Interviewer: The target is KEOPS complex subunit Pcc1 from Halobacteriales: MSRPHAATLVFDYADSTAARLVAASVEQELDDIEGDRTHATLTRSEASIEVRVTADDLTALRAGMNTWFSLVEVAESVAEV

The starting nanobody, numbered sequentially along its chain, is: QVQLVETGGGLVQTGGSLRLSCKASGRSISRYNMGWFRQAPGKERDFVAKIRAFDGSTTYADSVKGRFTISRDNASNMVYLLMNNLKPEDTAVYYCAAVRGRLLDDPDDKTGYYWGQGTQVTVSS

Backbone model:
Amino acid sequence: MSRPHAATLVFDYADSTAARLVAASVEQELDDIEGDRTHATLTRSEASIEVRVTADDLTALRAGMNTWFSLVEVAESVAEV
Amino acid sequence: QVQLVETGGGLVQTGGSLRLSCKASGRSISRYNMGWFRQAPGKERDFVAKIRAFDGSTTYADSVKGRFTISRDNASNMVYLLMNNLKPEDTAVYYCAAVRGRLLDDPDDKTGYYWGQGTQVTVSS
Repeated sequence: MSRPHAATLVFDYADSTAARLVAASVEQELDDIEGDRTHATLTRSEASIEVRVTADDLTALRAGMNTWFSLVEVAESVAEV
Repeated sequence: QVQLVETGGGLVQTGGSLRLSCKASGRSISRYNMGWFRQAPGKERDFVAKIRAFDGSTTYADSVKGRFTISRDNASNMVYLLMNNLKPEDTAVYYCAAVRGRLLDDPDDKTGYYWGQGTQVTVSS
């Protein structure tokens, strides 16, 4: 489903091992947090992860972005990175 | 969850120097991209400088490049802005900012940012 509003959040880490651990934790949550109004995809490159959020409207986009900031923060805590 | 408090502002003569400090609490800033923004009366809050987590790379607004230096001390949870050769146009309220990631689509978008309350810098002629 194509959505007209999008943002790409990039999270950088000290090394690729840290990025890999966080990405693995986030991927477990991806399908569980998608809703009717938002969709997200995860990409990892070297020491970074990208989360691309798309949404039906700007309110949903902002909420989705804040949710992903929070989830990545939790994933980092769990991964101890 | 991150709280930021700026200090070090004040009145300074043209050509003078100031060093702003930003103390973070609530969380370690080691994974945060940190930055400084400023807002002159009647203007939007403008980017000044940022320093990335991990690789420590810095970016400066053209108007301050060569005069300002951002640095961080993760052990003390502090961020600094050394401002040299100050000019009247540098007069503004300076805000410390923290964000866990960065946005590629609009680098001026401030969604997800934590902000301090600001510190006034006034540069007199």

Designer: Every structure and every effect on binding here comes from computation, not experiment.

Interviewer: Is the F54G candidate a stronger binder than the starting design?

Designer: No, it is predicted to be weaker. The replacement strips an aromatic ring from CDR2, but neither design can be placed reliably on the target, so contacts cannot explain the drop.

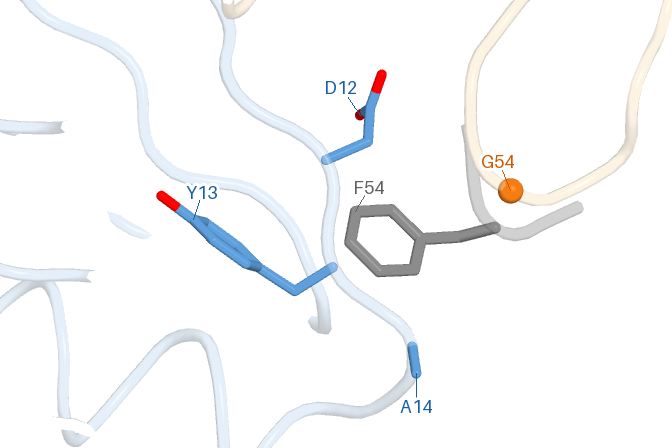
F54G is shown with the old side chain in gray, the new residue in orange, and target D12, Y13 and A14 in blue. Here and below, any dashes link polar atoms that lie close in one sampled model; some don't hold up in repeat predictions, and the text doesn't count them.

Interviewer: Suppose G112Q were present instead. Would the nanobody become a poorer binder?

Designer: Yes, the prediction is poorer than for the start. A flexible CDR3 glycine becomes a polar glutamine, and the binding pose remains uncertain.

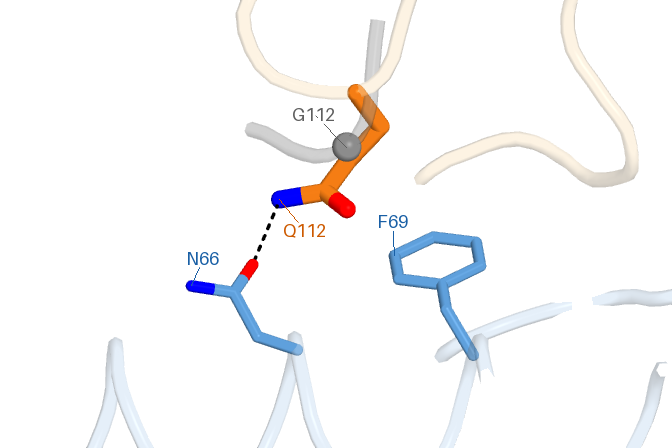
G112Q is shown with target N66 and F69.

Interviewer: Is the G112K candidate a poorer binder than the start?

Designer: Yes, it is modelled as poorer. Lysine brings a positive charge to the same spot, again with no dependable pose to interpret. The start remains the best design so far.

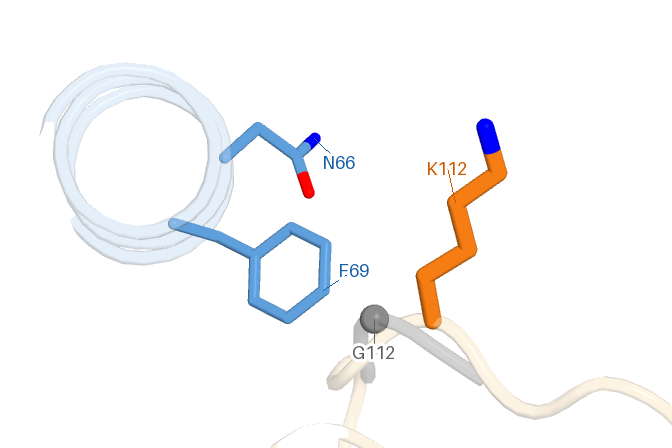
G112K is shown with target N66 and F69.

Interviewer: Would G101F make the binder better?

Designer: Probably, yes, and by a large predicted margin. The nanobody now has a credible pose, with its new CDR3 ring against target L9 and F11, on a strand, and F69, on a helix. Phenylalanine plausibly anchors the loop by covering a hydrophobic patch that glycine has no side chain to reach. G101F is carried forward.

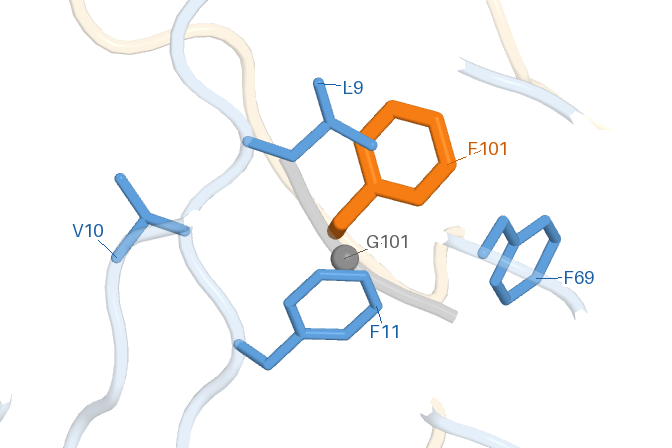
G101F is shown with target L9, V10, F11 and F69.

Interviewer: Any binding benefit from adding L104W?

Designer: None. It is a large predicted liability. In CDR3, L104 forms a backbone-to-backbone hydrogen bond with target T8 and rests against T8 and V10. Tryptophan keeps both T8 interactions but loses V10, and a new hydrogen bond from binder D105 to the T8 backbone does not compensate. The bulkier ring probably fits the strand's surface less well.

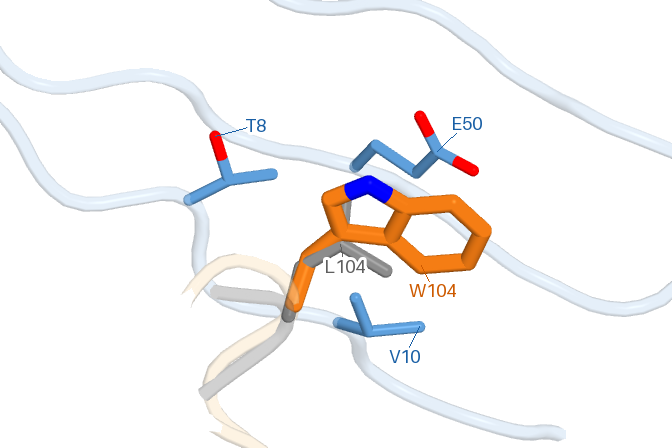
L104W is shown with target T8, V10 and E50.

Interviewer: I'm curious whether F101P leaves the target bound more firmly than the best design so far does.

Designer: No, far less firmly in the prediction. The ring that meets target L9, F11 and F69 is gone, and the pose becomes unreliable. Proline may also distort the loop, but since glycine fares poorly here too, the missing ring is the simpler explanation.

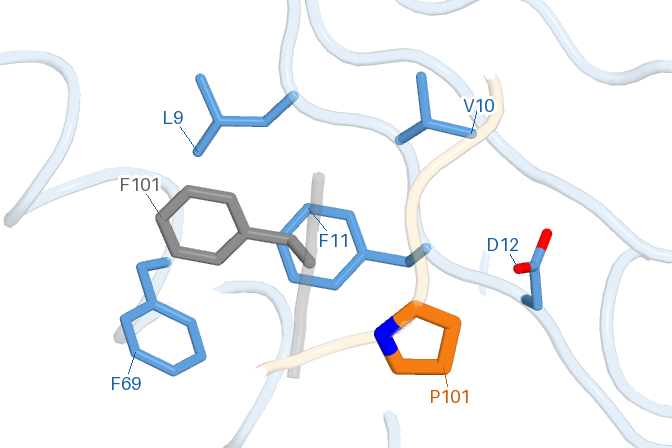
F101P is laid onto the earlier design's pose, with target L9, V10, F11, D12 and F69.

Interviewer: Is the Y114W candidate a stronger binder than the best design so far?

Designer: No, it is predicted to be equivalent. Y114 in CDR3 only grazes target F69, while tryptophan lies more fully against it. The added contact brings no clear gain, so tyrosine stays.

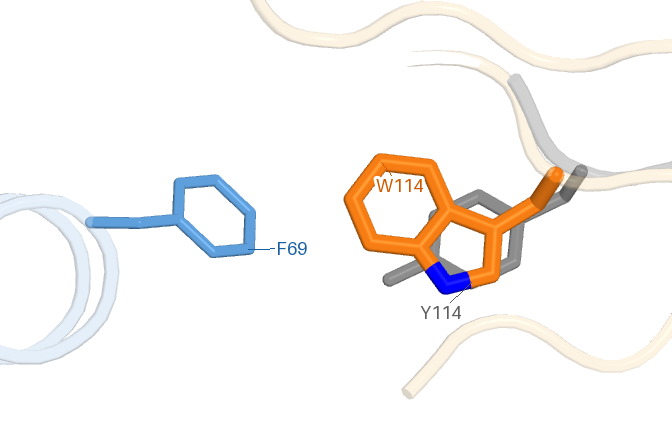
Y114W is shown with target F69.

Interviewer: Suppose F54Y were present. Would binding be poorer?

Designer: Yes, it is expected to be poorer. Binder F54 lies against target D12, Y13 and A14. Tyrosine keeps the last two but loses D12, and binder R100 loses its hydrogen bond to the D12 backbone. The added hydroxyl may shift the ring enough to disturb both.

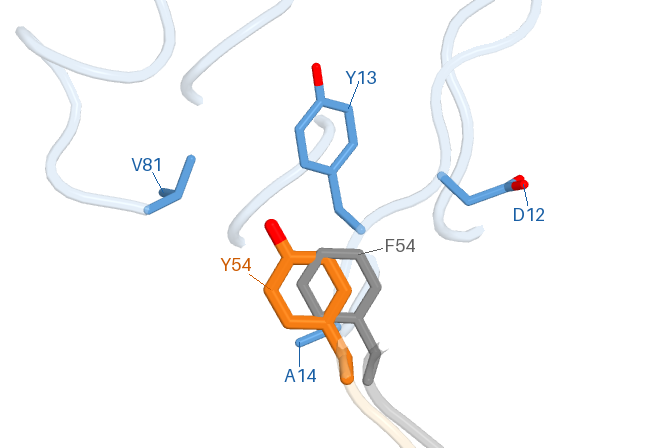
F54Y is shown with target D12, Y13, A14 and V81.

Interviewer: Is the F54H candidate a poorer binder than the best design so far?

Designer: Yes, poorer as modelled. The smaller, more polar ring keeps target D12 but gives up Y13 and A14. In CDR1, R27 also loses its salt bridge to target E73, and R31 its contact with target E76. Histidine seems to cover this surface less well than phenylalanine.

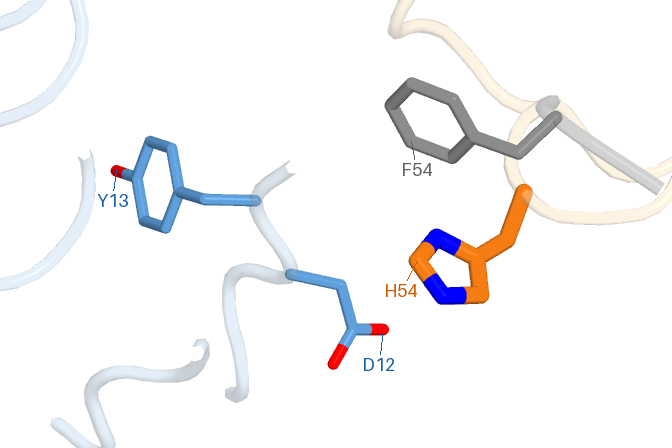
F54H is shown with target D12 and Y13, with the old binder laid onto the new pose.

Interviewer: Would F54G make the binder better now that G101F is present?

Designer: Probably not; the prediction looks worse. Glycine merely brushes target Y13 and A14 and misses D12, while binder R100 loses its contact with target F11 and its bond to the D12 backbone. All three replacements suggest that phenylalanine suits this position because it spans target D12 through A14.

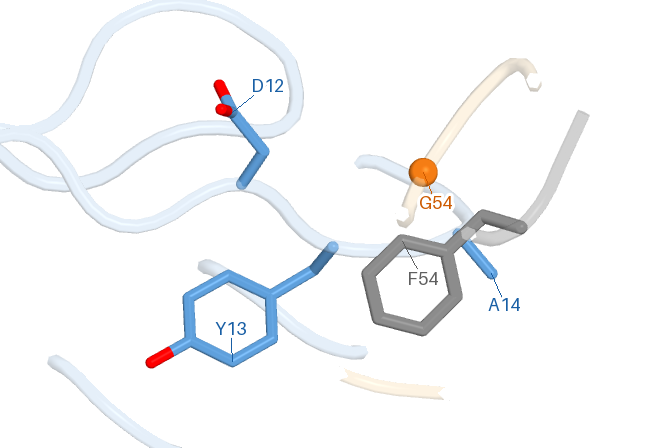
F54G is shown with target D12, Y13 and A14.

Interviewer: Any binding benefit from R52L?

Designer: None. It is computed to be a major liability. R52 in CDR2 forms a salt bridge with target D12, which uncharged leucine cannot do, and the candidate has no trustworthy pose. That charge pair may help orient the nanobody.

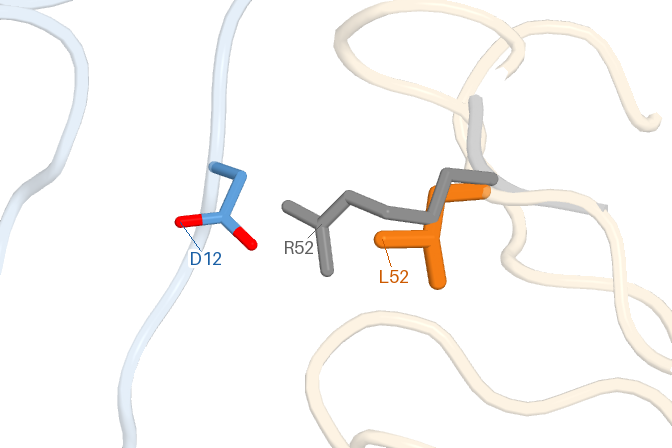
R52L is laid onto the earlier design's pose, with target D12.

Interviewer: I'm curious whether G112Y leaves the target bound more firmly.

Designer: Yes, it is predicted to bind more firmly, although neither glycine nor tyrosine at this CDR3 position touches the target consistently. Elsewhere, binder R27 gains packing against target E73 and a hydrogen bond to its backbone, binder R31 trades target E76 for Y13, and binder L103 loses target L9. The effect may be indirect, through loop shape. Glutamine and lysine fare worse here, though without G101F, so simply removing glycine may not suffice. G112Y joins G101F in the best design so far.

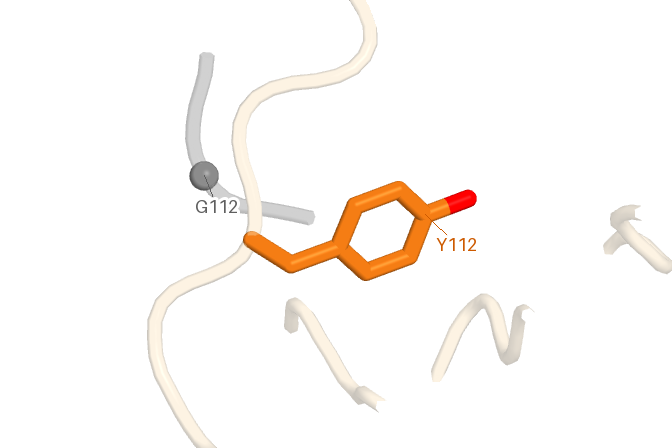
G112Y is shown with no target residue close enough to be drawn.

Interviewer: Is the K110F candidate a stronger binder than that design?

Designer: No, the two are modelled as equivalent. Neither residue at this CDR3 position keeps a steady hold on the target. Binder L103 picks up target L9 and M65, and binder D105 picks up A7, but the contacts that R27 and R31 gain with G112Y disappear. These shifts may cancel out, and lysine stays.

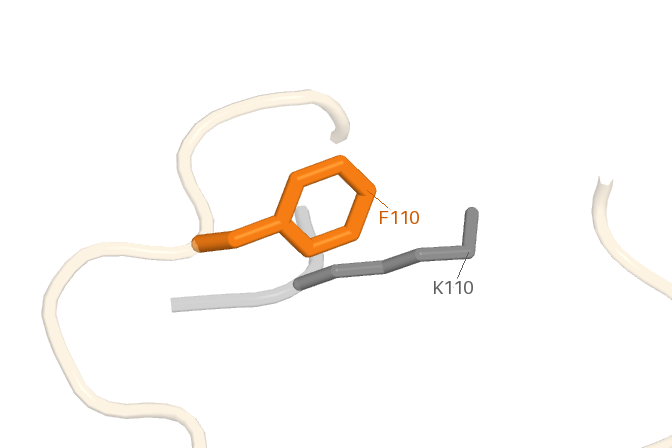
K110F is shown with no target residue near enough to appear.

Interviewer: Suppose Y113G were present. Would the nanobody become a poorer binder?

Designer: Yes, a much poorer one by prediction. Y113 in CDR3 leans on target F69, whereas glycine makes no lasting contact. Binder L103 regains target L9, but binder R27 and R31 lose contacts with target E73 and Y13, respectively. The tyrosine probably helps bury F69 and may also steady the loop.

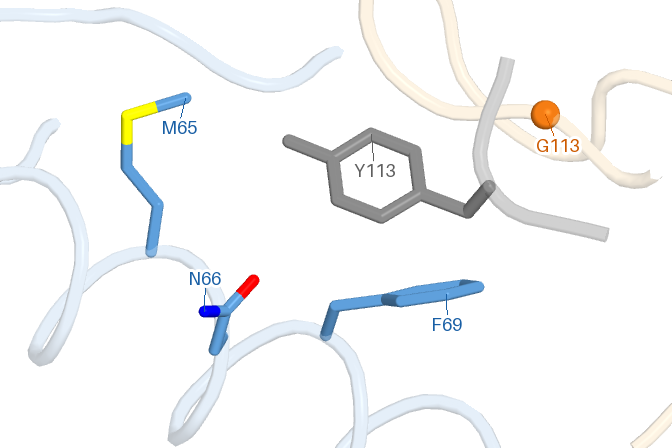
Y113G is shown with target M65, N66 and F69.

Interviewer: Is the R31W candidate a poorer binder than the best design so far?

Designer: Yes, it is predicted to be far poorer. R31 in CDR1 lies against target Y13 and hydrogen bonds to the backbone of target V81. With tryptophan, the pose is uncertain. A rigid ring probably cannot match arginine's flexible reach and polar tip.

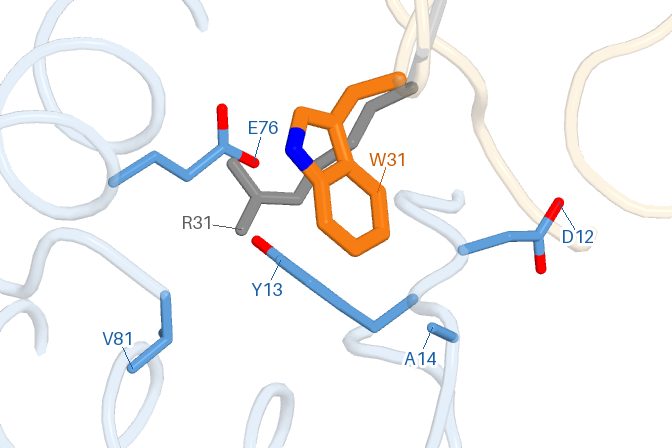
R31W is laid onto the earlier design's pose, with target D12, Y13, A14, E76 and V81.

Interviewer: Would R100L make the binder better?

Designer: Probably not; computed binding looks worse. R100 in CDR3 touches target F11, F69 and E76, hydrogen bonds to the D12 backbone and forms a salt bridge with E76. Leucine keeps the packing and adds target E73, but makes neither polar interaction. Binder R31, V99 and Y113 gain contacts with target D12, F69 and N66, respectively, yet arginine's charged tip appears to be worth more.

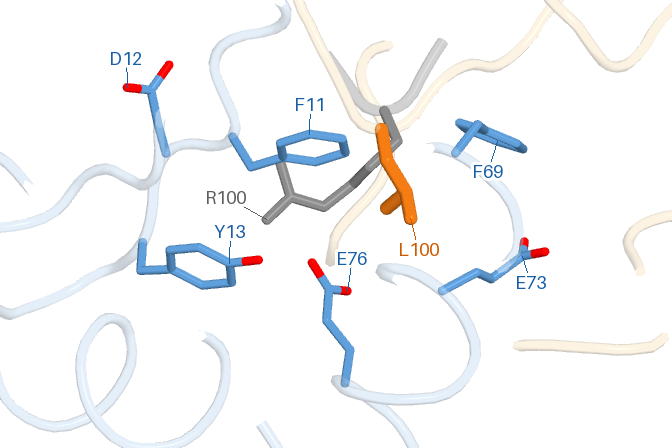
R100L is shown with target F11, D12, Y13, F69, E73 and E76.

Interviewer: Any binding benefit from D105S?

Designer: None. The predicted cost is large. D105 in CDR3 only skims target A7 and T8, and serine has no stable contact, which hardly explains such a drop. Farther away, binder R27 and Y114 lose hydrogen bonds to target E73, and binder R31 loses target Y13. Aspartate may help maintain the loop's shape.

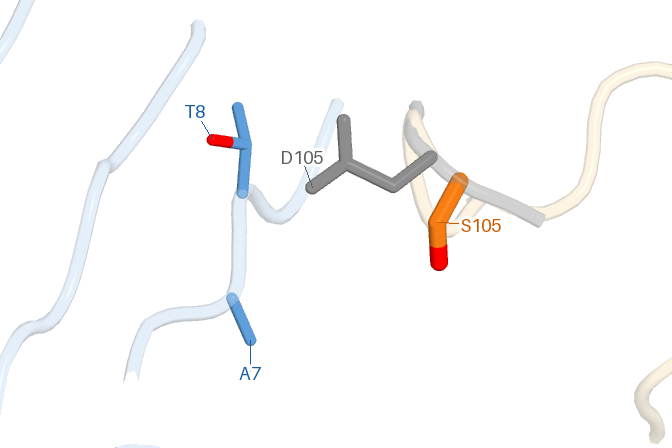
D105S is shown with target A7 and T8.

Interviewer: Which design is best overall?

Designer: The one carrying G101F and G112Y. It is predicted to bind far better than the start, with moderate confidence in the modelled interface. Its sequence is: QVQLVETGGGLVQTGGSLRLSCKASGRSISRYNMGWFRQAPGKERDFVAKIRAFDGSTTYADSVKGRFTISRDNASNMVYLLMNNLKPEDTAVYYCAAVRFRLLDDPDDKTYYYWGQGTQVTVSS

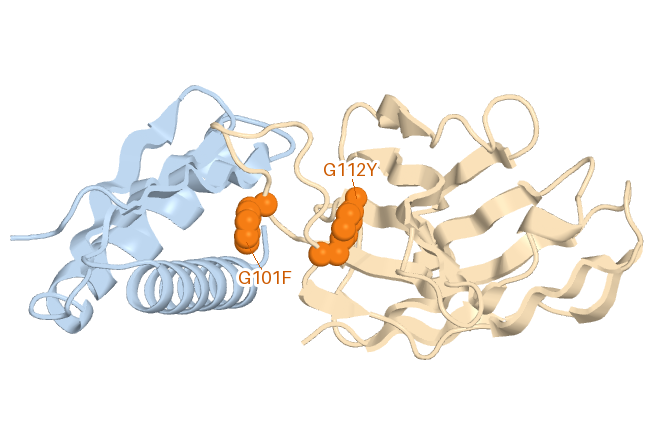
The whole final complex shows the target in pale blue, the binder in pale orange, and the G101F and G112Y side chains as orange spheres.

Interviewer: What does this target want from a binder?

Designer: The predictions favor aromatic cover for its hydrophobic patch, with binder F101 against target L9, F11, M65 and F69, and binder Y113 also on F69. Binder position 114 accepts tyrosine or tryptophan. Binder R102 and L104 pair backbone to backbone with target V10 and T8, respectively, and leucine is favored over tryptophan at 104. At binder position 54, phenylalanine suits target D12 through A14 better than tyrosine, histidine or glycine.

Around that core, they favor arginines that reach acidic side chains and backbone oxygens: binder R27 to target E73, R100 to E76 and D12, and R31 to V81. R52 also looks worth keeping, although binder R102 supplies the salt bridge to target D12 in the final model.

They argue against removing the binder's rings at 54, 101 or 113, or trading its arginines at 31, 52 or 100 for hydrophobic residues. They also caution against treating positions with little target contact as free to change, since tyrosine is favored at binder position 112 and aspartate at 105.